# Substitutions in a minibinder against a putative glutamine amidotransferase

A proline in a surface loop marked the binding site on this putative glutamine amidotransferase from Thermoanaerobacterales. Around it lay leucines, isoleucines, glycines and a scattering of charged side chains. Every structure and binding effect described here was computed, and none was measured.

Target sequence: MKPVIGLTSSYDYNKGYSYLKSGYYSAISNAGGVPVILPVTDDAEYPEDIVENIHGLLLTGGCDVDPALYGELPCRHLGMVSPERDRMEIRLVKLCIEKDIPILAICRGIQVLNVALGGTLYQDIPSQIDGAIMHEQGEIPTYYGIHSVRIDENSLLYKVIGNKNLIVNSFHHQSVKLVAPCLKAVAWSEDGVIEAVEGIGFKFVLGVQWHPERMWSKSPENFKIFKDFVGHI

Starting minibinder, 81 residues: MMILKNYLIDEEGNVQFPELKIDEKRVKKLAKRVAEEYAKEGKPFVVKEVKTLEEAEEVLEKIKEEYKGKEVAVLIVLREE

Co-folded model of the target and the binder:
Amino acid sequence: MKPVIGLTSSYDYNKGYSYLKSGYYSAISNAGGVPVILPVTDDAEYPEDIVENIHGLLLTGGCDVDPALYGELPCRHLGMVSPERDRMEIRLVKLCIEKDIPILAICRGIQVLNVALGGTLYQDIPSQIDGAIMHEQGEIPTYYGIHSVRIDENSLLYKVIGNKNLIVNSFHHQSVKLVAPCLKAVAWSEDGVIEAVEGIGFKFVLGVQWHPERMWSKSPENFKIFKDFVGHI
Amino acid sequence: MMILKNYLIDEEGNVQFPELKIDEKRVKKLAKRVAEEYAKEGKPFVVKEVKTLEEAEEVLEKIKEEYKGKEVAVLIVLREE
Repeated sequence: MKPVIGLTSSYDYNKGYSYLKSGYYSAISNAGGVPVILPVTDDAEYPEDIVENIHGLLLTGGCDVDPALYGELPCRHLGMVSPERDRMEIRLVKLCIEKDIPILAICRGIQVLNVALGGTLYQDIPSQIDGAIMHEQGEIPTYYGIHSVRIDENSLLYKVIGNKNLIVNSFHHQSVKLVAPCLKAVAWSEDGVIEAVEGIGFKFVLGVQWHPERMWSKSPENFKIFKDFVGHI
Repeated sequence: MMILKNYLIDEEGNVQFPELKIDEKRVKKLAKRVAEEYAKEGKPFVVKEVKTLEEAEEVLEKIKEEYKGKEVAVLIVLREE
């Protein structure tokens, strides 16, 4: 039986629906998993019910994480926040960690993963990190890598990628600041921004700040991230 | 089942409070693995086992004072009744 992977989604408050770009679920399907898109809901029981029916969790990209969740007041650069999505995903992360269910986290996903486990974020890289390079490539095509990341040679990510350096895309203005105790930073951009974390002592917990779901069809290295995630189930 | 209270105390003394319910064997394994990673990096890490929530709060306050001005990761383990 193919593993069932729950994929978190975005919510459009104006239209009243959940949505998810195809790159996420296409990557999971091609990696040998069964993708299931999870709705954004404020049903307090839904996370507990769904975690019993998935073999892995993919935290997908999206809007900013509410700074209240890591004890901060919002800065003036804070973008859109999805309160129901934040609450649901925080609970999903905790449940998956408690049950040792594999987690892959992408972009917003690495940030939610870190916050759920007790870490913090920079709310805005350009205003909070001196000497920051560009992390928002705008209209540059999504498959195109714009900066390198250095990967810890002892990490799970290094075993997956097979190289201590990787050129990646970038579409974010927030990033991991203080890493949660049960996580370890394992990749950095040249300006020191944390680009990946992994779990300490879990079957599989990996977060990346870039968007491999927009690169994998042209990048074997980025596809290996999805293949290895599904393979650990 | 044991409750793992997972604190990160920053240099300003702010505390984050994720609470995880994990079986006893896994909690001990996680605490050991986290301690080993912090030791490799030379970073402060504290593990305490307590019997009550009141004890957990007392321990946390002592650690905040002892590590004032430093980042410290704290795992407090409490047995769920």

The binder's first strand lay against target Leu178 and Pro181, and its second ran from target Tyr70 past Leu117 to Glu98. Its first helix stretched from target Asp100 across Phe202 and Ile200 to Lys184. Each variant carried substitutions in the binder and was compared with the baseline, the best design up to that point.

## Leu8→Ile and Arg26→Thr

Binder Leu8 rested on target Leu178 and Pro181. Binder Arg26 lay against target Asp100 and hydrogen-bonded to the backbone of target Ile97 and Glu98. The variant ranked far lower, with no reliable binding pose. Threonine is probably too short to replace arginine's hydrogen bonds, though isoleucine's different branching may also have mattered.

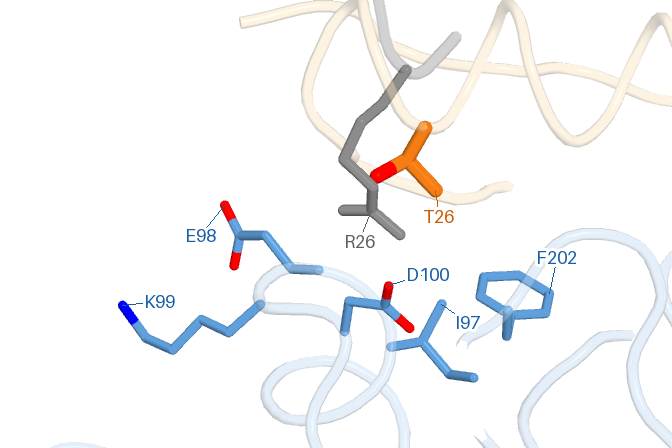
Arg26→Thr near target Ile97, Glu98 and Asp100, with the old side chain gray, the new one orange and target residues blue. The close-ups each come from a single predicted structure, whose polar contacts are dashed; the text goes by what most predictions agree on, which may be fewer bonds.

## Glu37→Asp and Glu41→Met

On the binder's helix, Glu37 formed a salt bridge with target Lys184 and touched target Ile200, while Glu41 had no lasting contact. Predicted binding was greatly reduced, and the complex could not be modelled with confidence. Aspartate keeps the charge but is one carbon shorter, so it may not have reached the lysine.

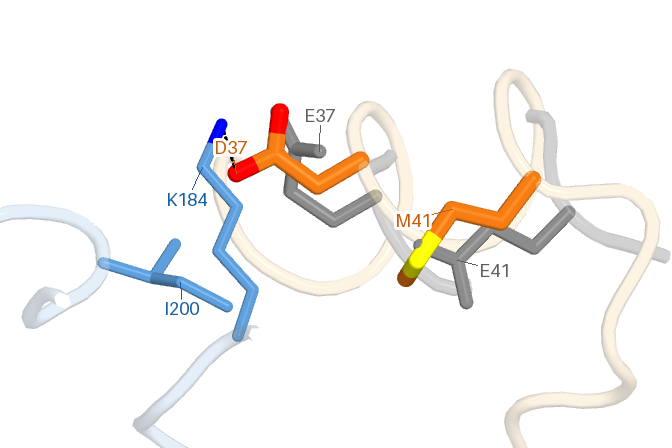
Glu37→Asp and Glu41→Met, with target Lys184 and Ile200.

## Glu37→Gln and Glu41→Met

Here the glutamate paired with target Lys184 became glutamine, again alongside methionine at the non-contacting position 41. The modelled interaction got weaker. Binder Gln37 still lay against target Lys184 and Ile200, without the salt bridge, and Met41 stayed clear. Since both variants shared Met41, glutamine's milder penalty suggests that length mattered at position 37 as well as charge.

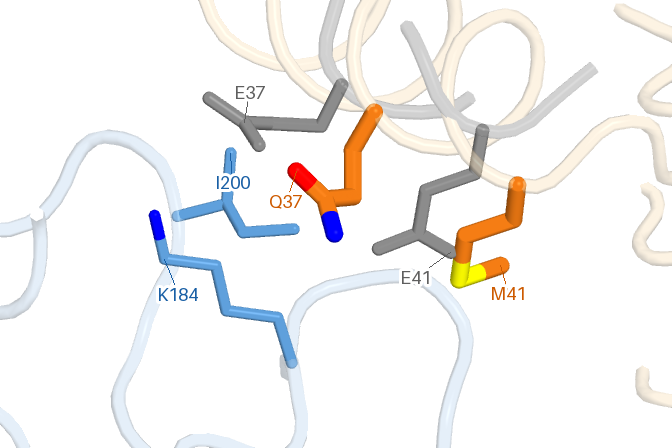
Glu37→Gln and Glu41→Met beside target Lys184 and Ile200.

## Leu8→Phe, Asp10→Glu and Leu20→Gly

Binder Leu8 met target Leu178 and Pro181, and binder Asp10 only grazed that leucine. Binder Leu20 nestled among target Lys94, Ile97, Glu98 and Leu117. Together, the substitutions were predicted to impair binding severely, leaving no dependable pose. Glycine removes a hydrophobic side chain and tends to destabilize strands, making it a plausible but unproven cause.

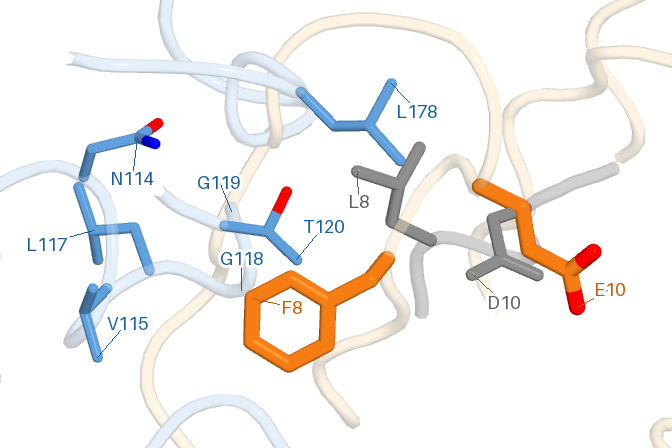
Leu8→Phe and Asp10→Glu laid onto the earlier pose, near target Gly118, Thr120 and Leu178.

## Leu8→Trp, Glu37→Tyr and Tyr38→Trp

Binder Leu8 and Tyr38 both touched target Pro181, with Leu8 also on target Leu178, while binder Glu37 paired with target Lys184. This variant ranked lower. Both tryptophans met the proline, and they hydrogen-bonded to the target backbone, Trp8 at Val179 and Trp38 at Pro181. Binder Tyr37 kept the packing but not the salt bridge, and binder Ile22 left target Glu98. The new bonds apparently did not repay the losses.

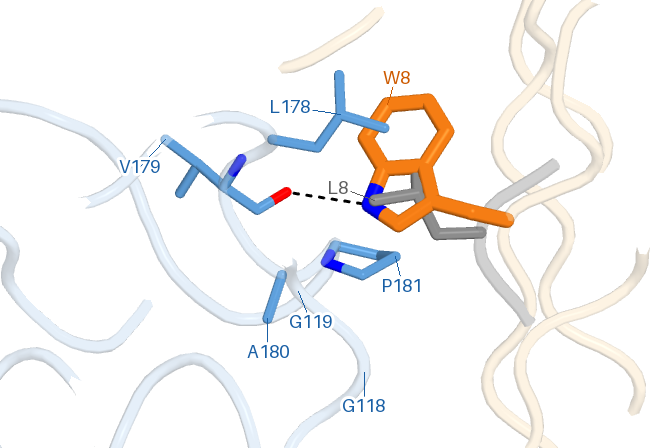
Leu8→Trp beside target Leu178, Val179 and Pro181.

## Asn6→Ser and Leu75→Phe

Binder Asn6 hydrogen-bonded to the backbone of target Leu117 and touched target Pro181. Binder Leu75, on the fourth strand, had no persistent contact. The modelled interaction became much stronger, and this variant became the baseline.

The contacts did not explain the gain. Ser6 only brushed target Leu117 and Pro181, Phe75 only brushed the proline, and binder Leu20 lost touch with target Leu117. A small residue and a larger neighbor may have fitted better together.

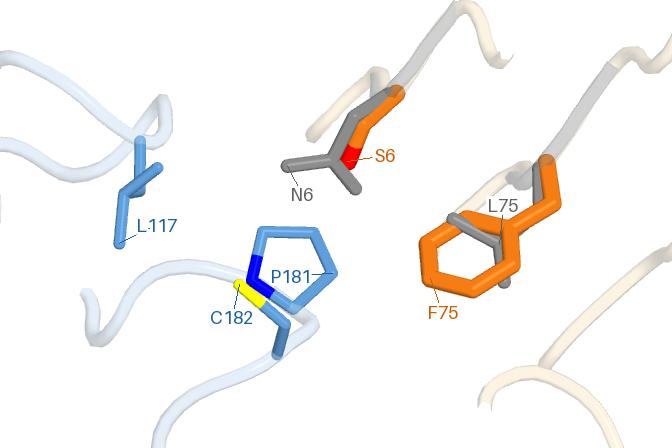
Asn6→Ser and Leu75→Phe, with target Leu117, Pro181 and Cys182.

## Tyr7→Ile and Leu30→Arg

In the new baseline, binder Tyr7 skimmed target Pro181, and binder Leu30 leaned on target Phe202. Predicted binding fell sharply, and no trustworthy pose emerged. Arginine may have put a charge where a nonpolar side chain fitted, although losing the tyrosine could also have disturbed the binder's fold.

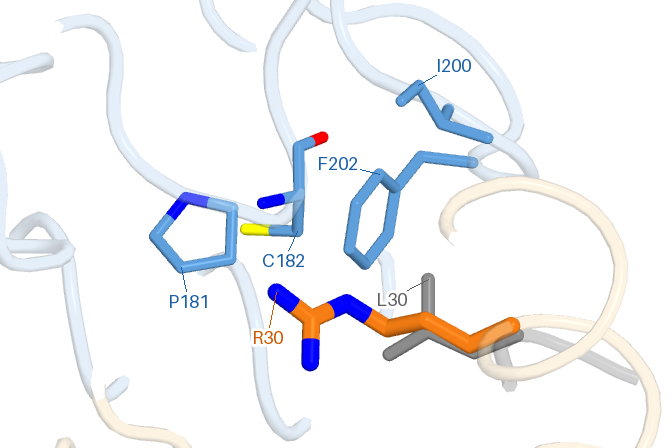
Leu30→Arg laid onto the earlier pose, near target Ile200 and Phe202.

## Leu8→Phe and Arg26→Tyr

Aromatic rings replaced binder Leu8, next to target Leu178 and Pro181, and binder Arg26, which bonded to the backbone of target Ile97 and Glu98. The result ranked far lower and had no convincing pose. Tyrosine lacks arginine's charge and its ability to donate hydrogen bonds in several directions, and phenylalanine may have added a poor fit.

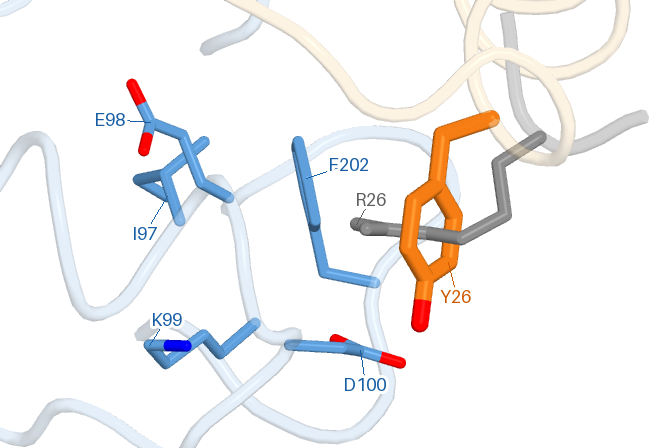
Arg26→Tyr near target Ile97, Glu98 and Asp100.

## Leu30→Ile and Glu81→Gln

Binder Leu30 touched target Phe202, whereas Glu81, at the binder's end, made no regular contact. Predicted binding was improved, and both substitutions joined the baseline.

Ile30 met target Gly201 as well as Phe202, while Gln81 remained clear. Elsewhere, binder Arg26 gained a salt bridge to target Asp100, binder Lys29 reached target Gly201, and binder Phe75 settled onto target Pro181. Isoleucine may have seated the helix better, though its effect was not isolated.

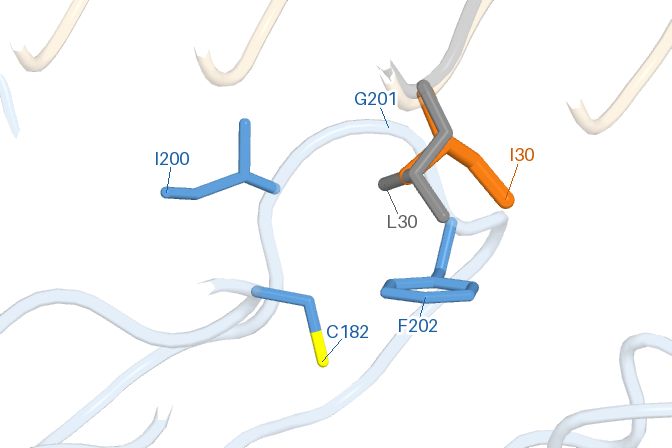
Leu30→Ile beside target Ile200, Gly201 and Phe202.

## Tyr7→Val and Asp10→Ile

Both binder residues had been marginal, with Tyr7 just reaching target Pro181 and Asp10 just reaching target Leu178. The modelled interaction got much weaker. Ile10 now lay against the leucine, and Val7 made no lasting contact, which hardly explains so large a drop. Both variants lacking Tyr7 fared poorly, so it may have supported the binder's own structure.

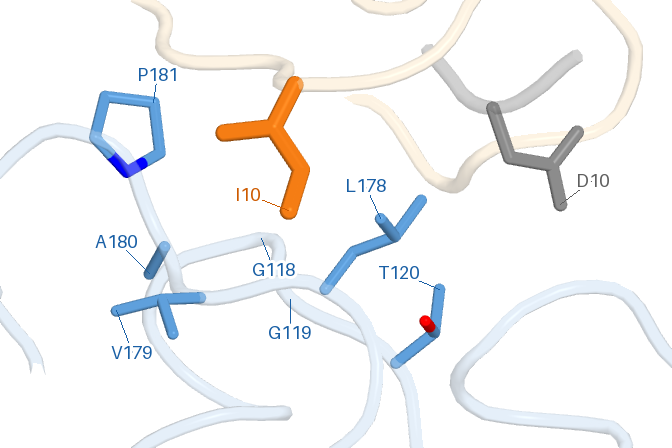
Asp10→Ile near target Thr120 and Leu178, with the old binder laid onto the new pose.

## Leu20→Ile and Glu37→Asp

Binder Leu20 sat against target Lys94, Ile97 and Glu98, and binder Glu37 bridged to target Lys184. These chemically conservative substitutions were predicted to impair binding greatly.

Asp37 lost its hold, and Ile20 moved to target Cys182. Binder Gln16 left target Tyr70 and Gly118, while binder Phe17 met target Gly118 and Pro181, and binder Lys21 leaned on target Glu98. Such widespread changes suggest that the whole binder had shifted.

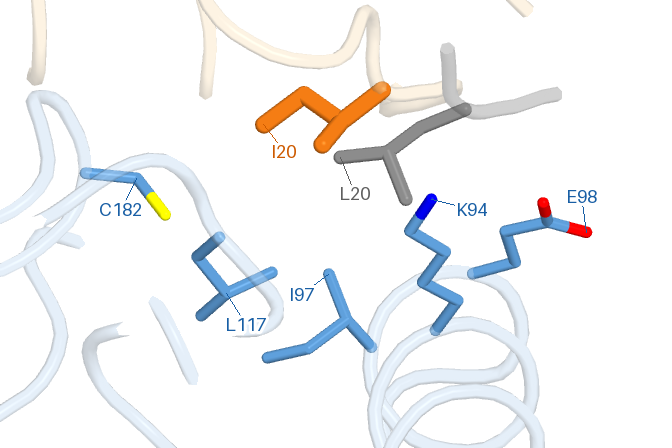
Leu20→Ile, with target Lys94, Ile97, Glu98 and Cys182.

## Gln16→Ser and Arg26→Met

Binder Gln16 hydrogen-bonded to the backbone of target Tyr70 and touched target Tyr70, Gly118 and Thr120. Binder Arg26 held the backbone of target Ile97 and Glu98 and paired with target Asp100. The variant ranked far below the baseline. Ser16 made no stable contact, and Met26 merely rested on the aspartate. Serine probably lacked the reach, and methionine the polar tip, that these positions needed.

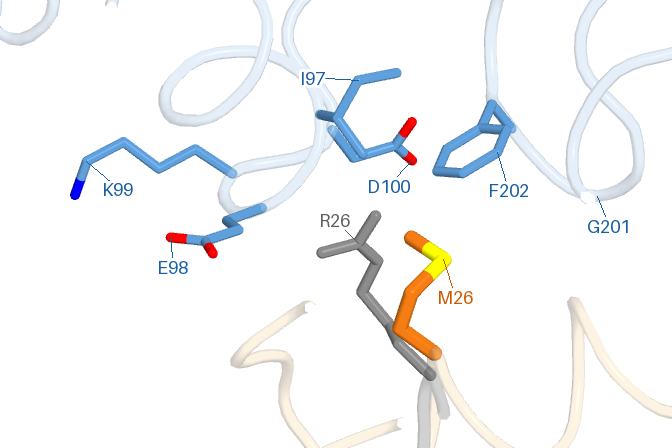
Arg26→Met beside target Ile97, Glu98 and Asp100.

## Leu20→Tyr and Val34→Ala

Binder Leu20 lay against target Lys94, Ile97 and Glu98, and binder Val34 covered target Cys182 and Ile200. Predicted binding was much reduced. Tyr20 exchanged the leucine's partners for target Leu117, hydrogen-bonding to its backbone. Ala34 scarcely reached target Ile200, and binder Ile22 lost target Glu98. One replacement may have been too large and the other too small.

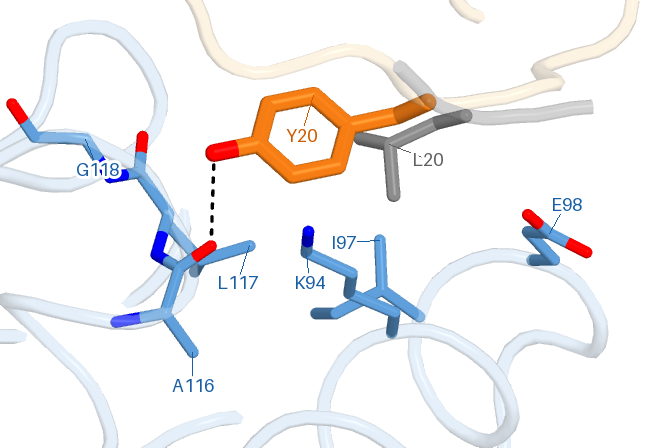
Leu20→Tyr among target Lys94, Ile97, Glu98 and Leu117.

## Leu20→Arg and Arg26→Gly

Both binder residues had engaged target Ile97 and Glu98, Leu20 through packing and Arg26 through hydrogen bonds to their backbone. The design ranked far lower, and its placement was uncertain. Glycine removed the bonding side chain and may have loosened the helix, while Arg20 would have brought positive charge near target Lys94.

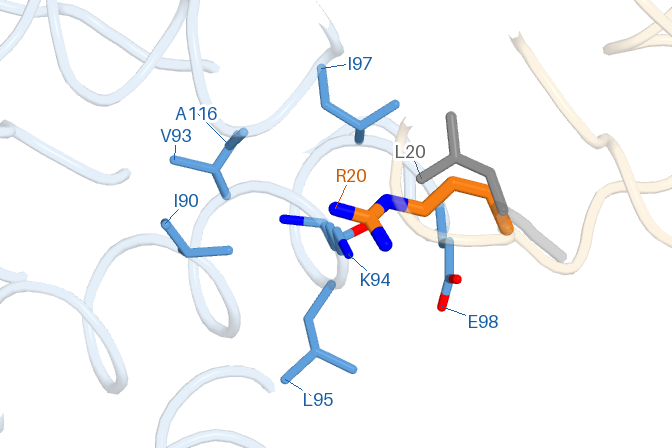
Leu20→Arg laid onto the earlier pose, near target Lys94, Ile97 and Glu98.

## Glu37→Met and Glu71→Lys

Binder Glu37 paired with target Lys184, and binder Glu71, in a loop, lightly touched target Leu178. The modelled interaction weakened greatly. Met37 lay against target Lys184 and Ile200 without a salt bridge, and Lys71 had no consistent partner. Binder Gln16 lost target Tyr70, binder Leu8 lost target Pro181, and binder Phe17 gained target Gly118. Losing the charge pair may have let the binder slip, though the charge reversal at position 71 could have contributed.

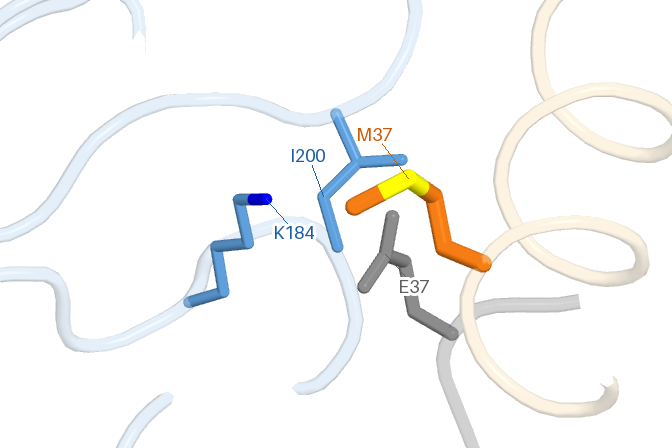
Glu37→Met beside target Lys184 and Ile200.

## Leu8→Phe and Glu19→Tyr

Binder Leu8 spanned target Leu178 and Pro181, while binder Glu19 only brushed target Glu98. Predicted binding dropped steeply. Phe8 kept the leucine contact but lost the proline, Tyr19 remained marginal, and binder Lys29 left target Gly201. Every variant with Phe8 ranked far lower, hinting that the ring fitted poorly, although it was never tried alone.

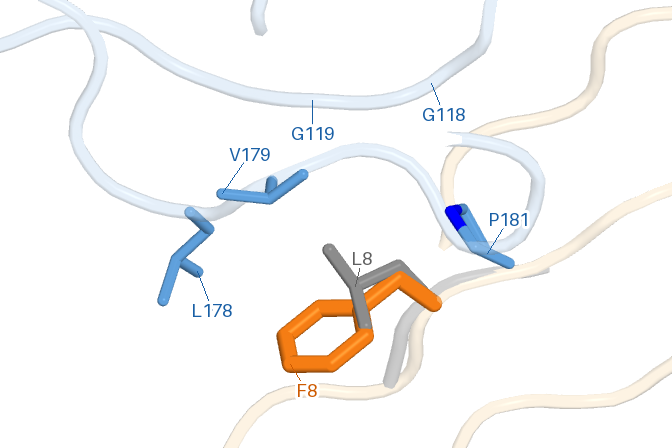
Leu8→Phe near target Leu178, Val179 and Pro181.

## Pro18→Val, Arg33→Lys and Val47→Leu

Binder Pro18, in the second strand, touched target Leu117. Binder Arg33 grazed target Ile200 and Gly201, and binder Val47 had no sustained contact. This variant ranked far higher and became the baseline.

Val18 reached target Lys94 as well as Leu117, Lys33 rested on target Gly201, and Leu47 stayed off the interface. Valine suits a strand better than proline does, which may have helped, but the credit could not be divided among the substitutions.

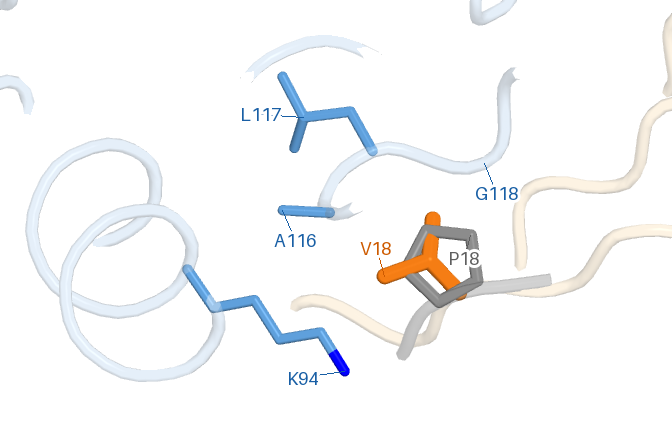
Pro18→Val beside target Lys94 and Leu117.

## The resulting design

That variant was the best overall, ranking far above the start with a confidently predicted interface. It carried Asn6→Ser, Pro18→Val, Leu30→Ile, Arg33→Lys, Val47→Leu, Leu75→Phe and Glu81→Gln.

Final sequence: MMILKSYLIDEEGNVQFVELKIDEKRVKKIAKKVAEEYAKEGKPFVLKEVKTLEEAEEVLEKIKEEYKGKEVAVFIVLREQ

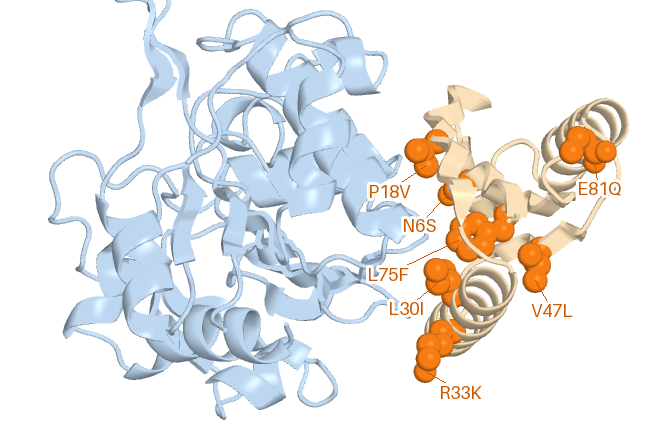
The final complex, with the target pale blue, the binder pale orange and side chains that differ from the start as orange spheres.

## What this target wants from a binder

The predictions favored long polar side chains at the edges of the interface. Binder Arg26 engaged target Asp100 and the backbone of target Ile97 and Glu98. Binder Glu37 paired with target Lys184, and binder Gln16 reached the backbone of target Tyr70.

Between them, the models favored medium-sized nonpolar residues. Binder Leu8 sat on target Leu178 and Pro181, binder Val18 on target Lys94 and Leu117, and binder Leu20 on target Lys94, Ile97 and Glu98. On the helix, binder Ile30 met target Gly201 and Phe202, and binder Val34 met target Ile200. Binder Phe75, introduced with the small Ser6, rested on target Pro181.

Because substitutions always came in groups, the cautions are inferences. The predictions argued against aromatic rings at binder position 8, replacing Tyr7, Leu20 or Arg26, shrinking Gln16 or Val34, charging position 30, and shortening or neutralizing Glu37. New hydrogen bonds did not make up for losing well-fitted packing or a charge pair.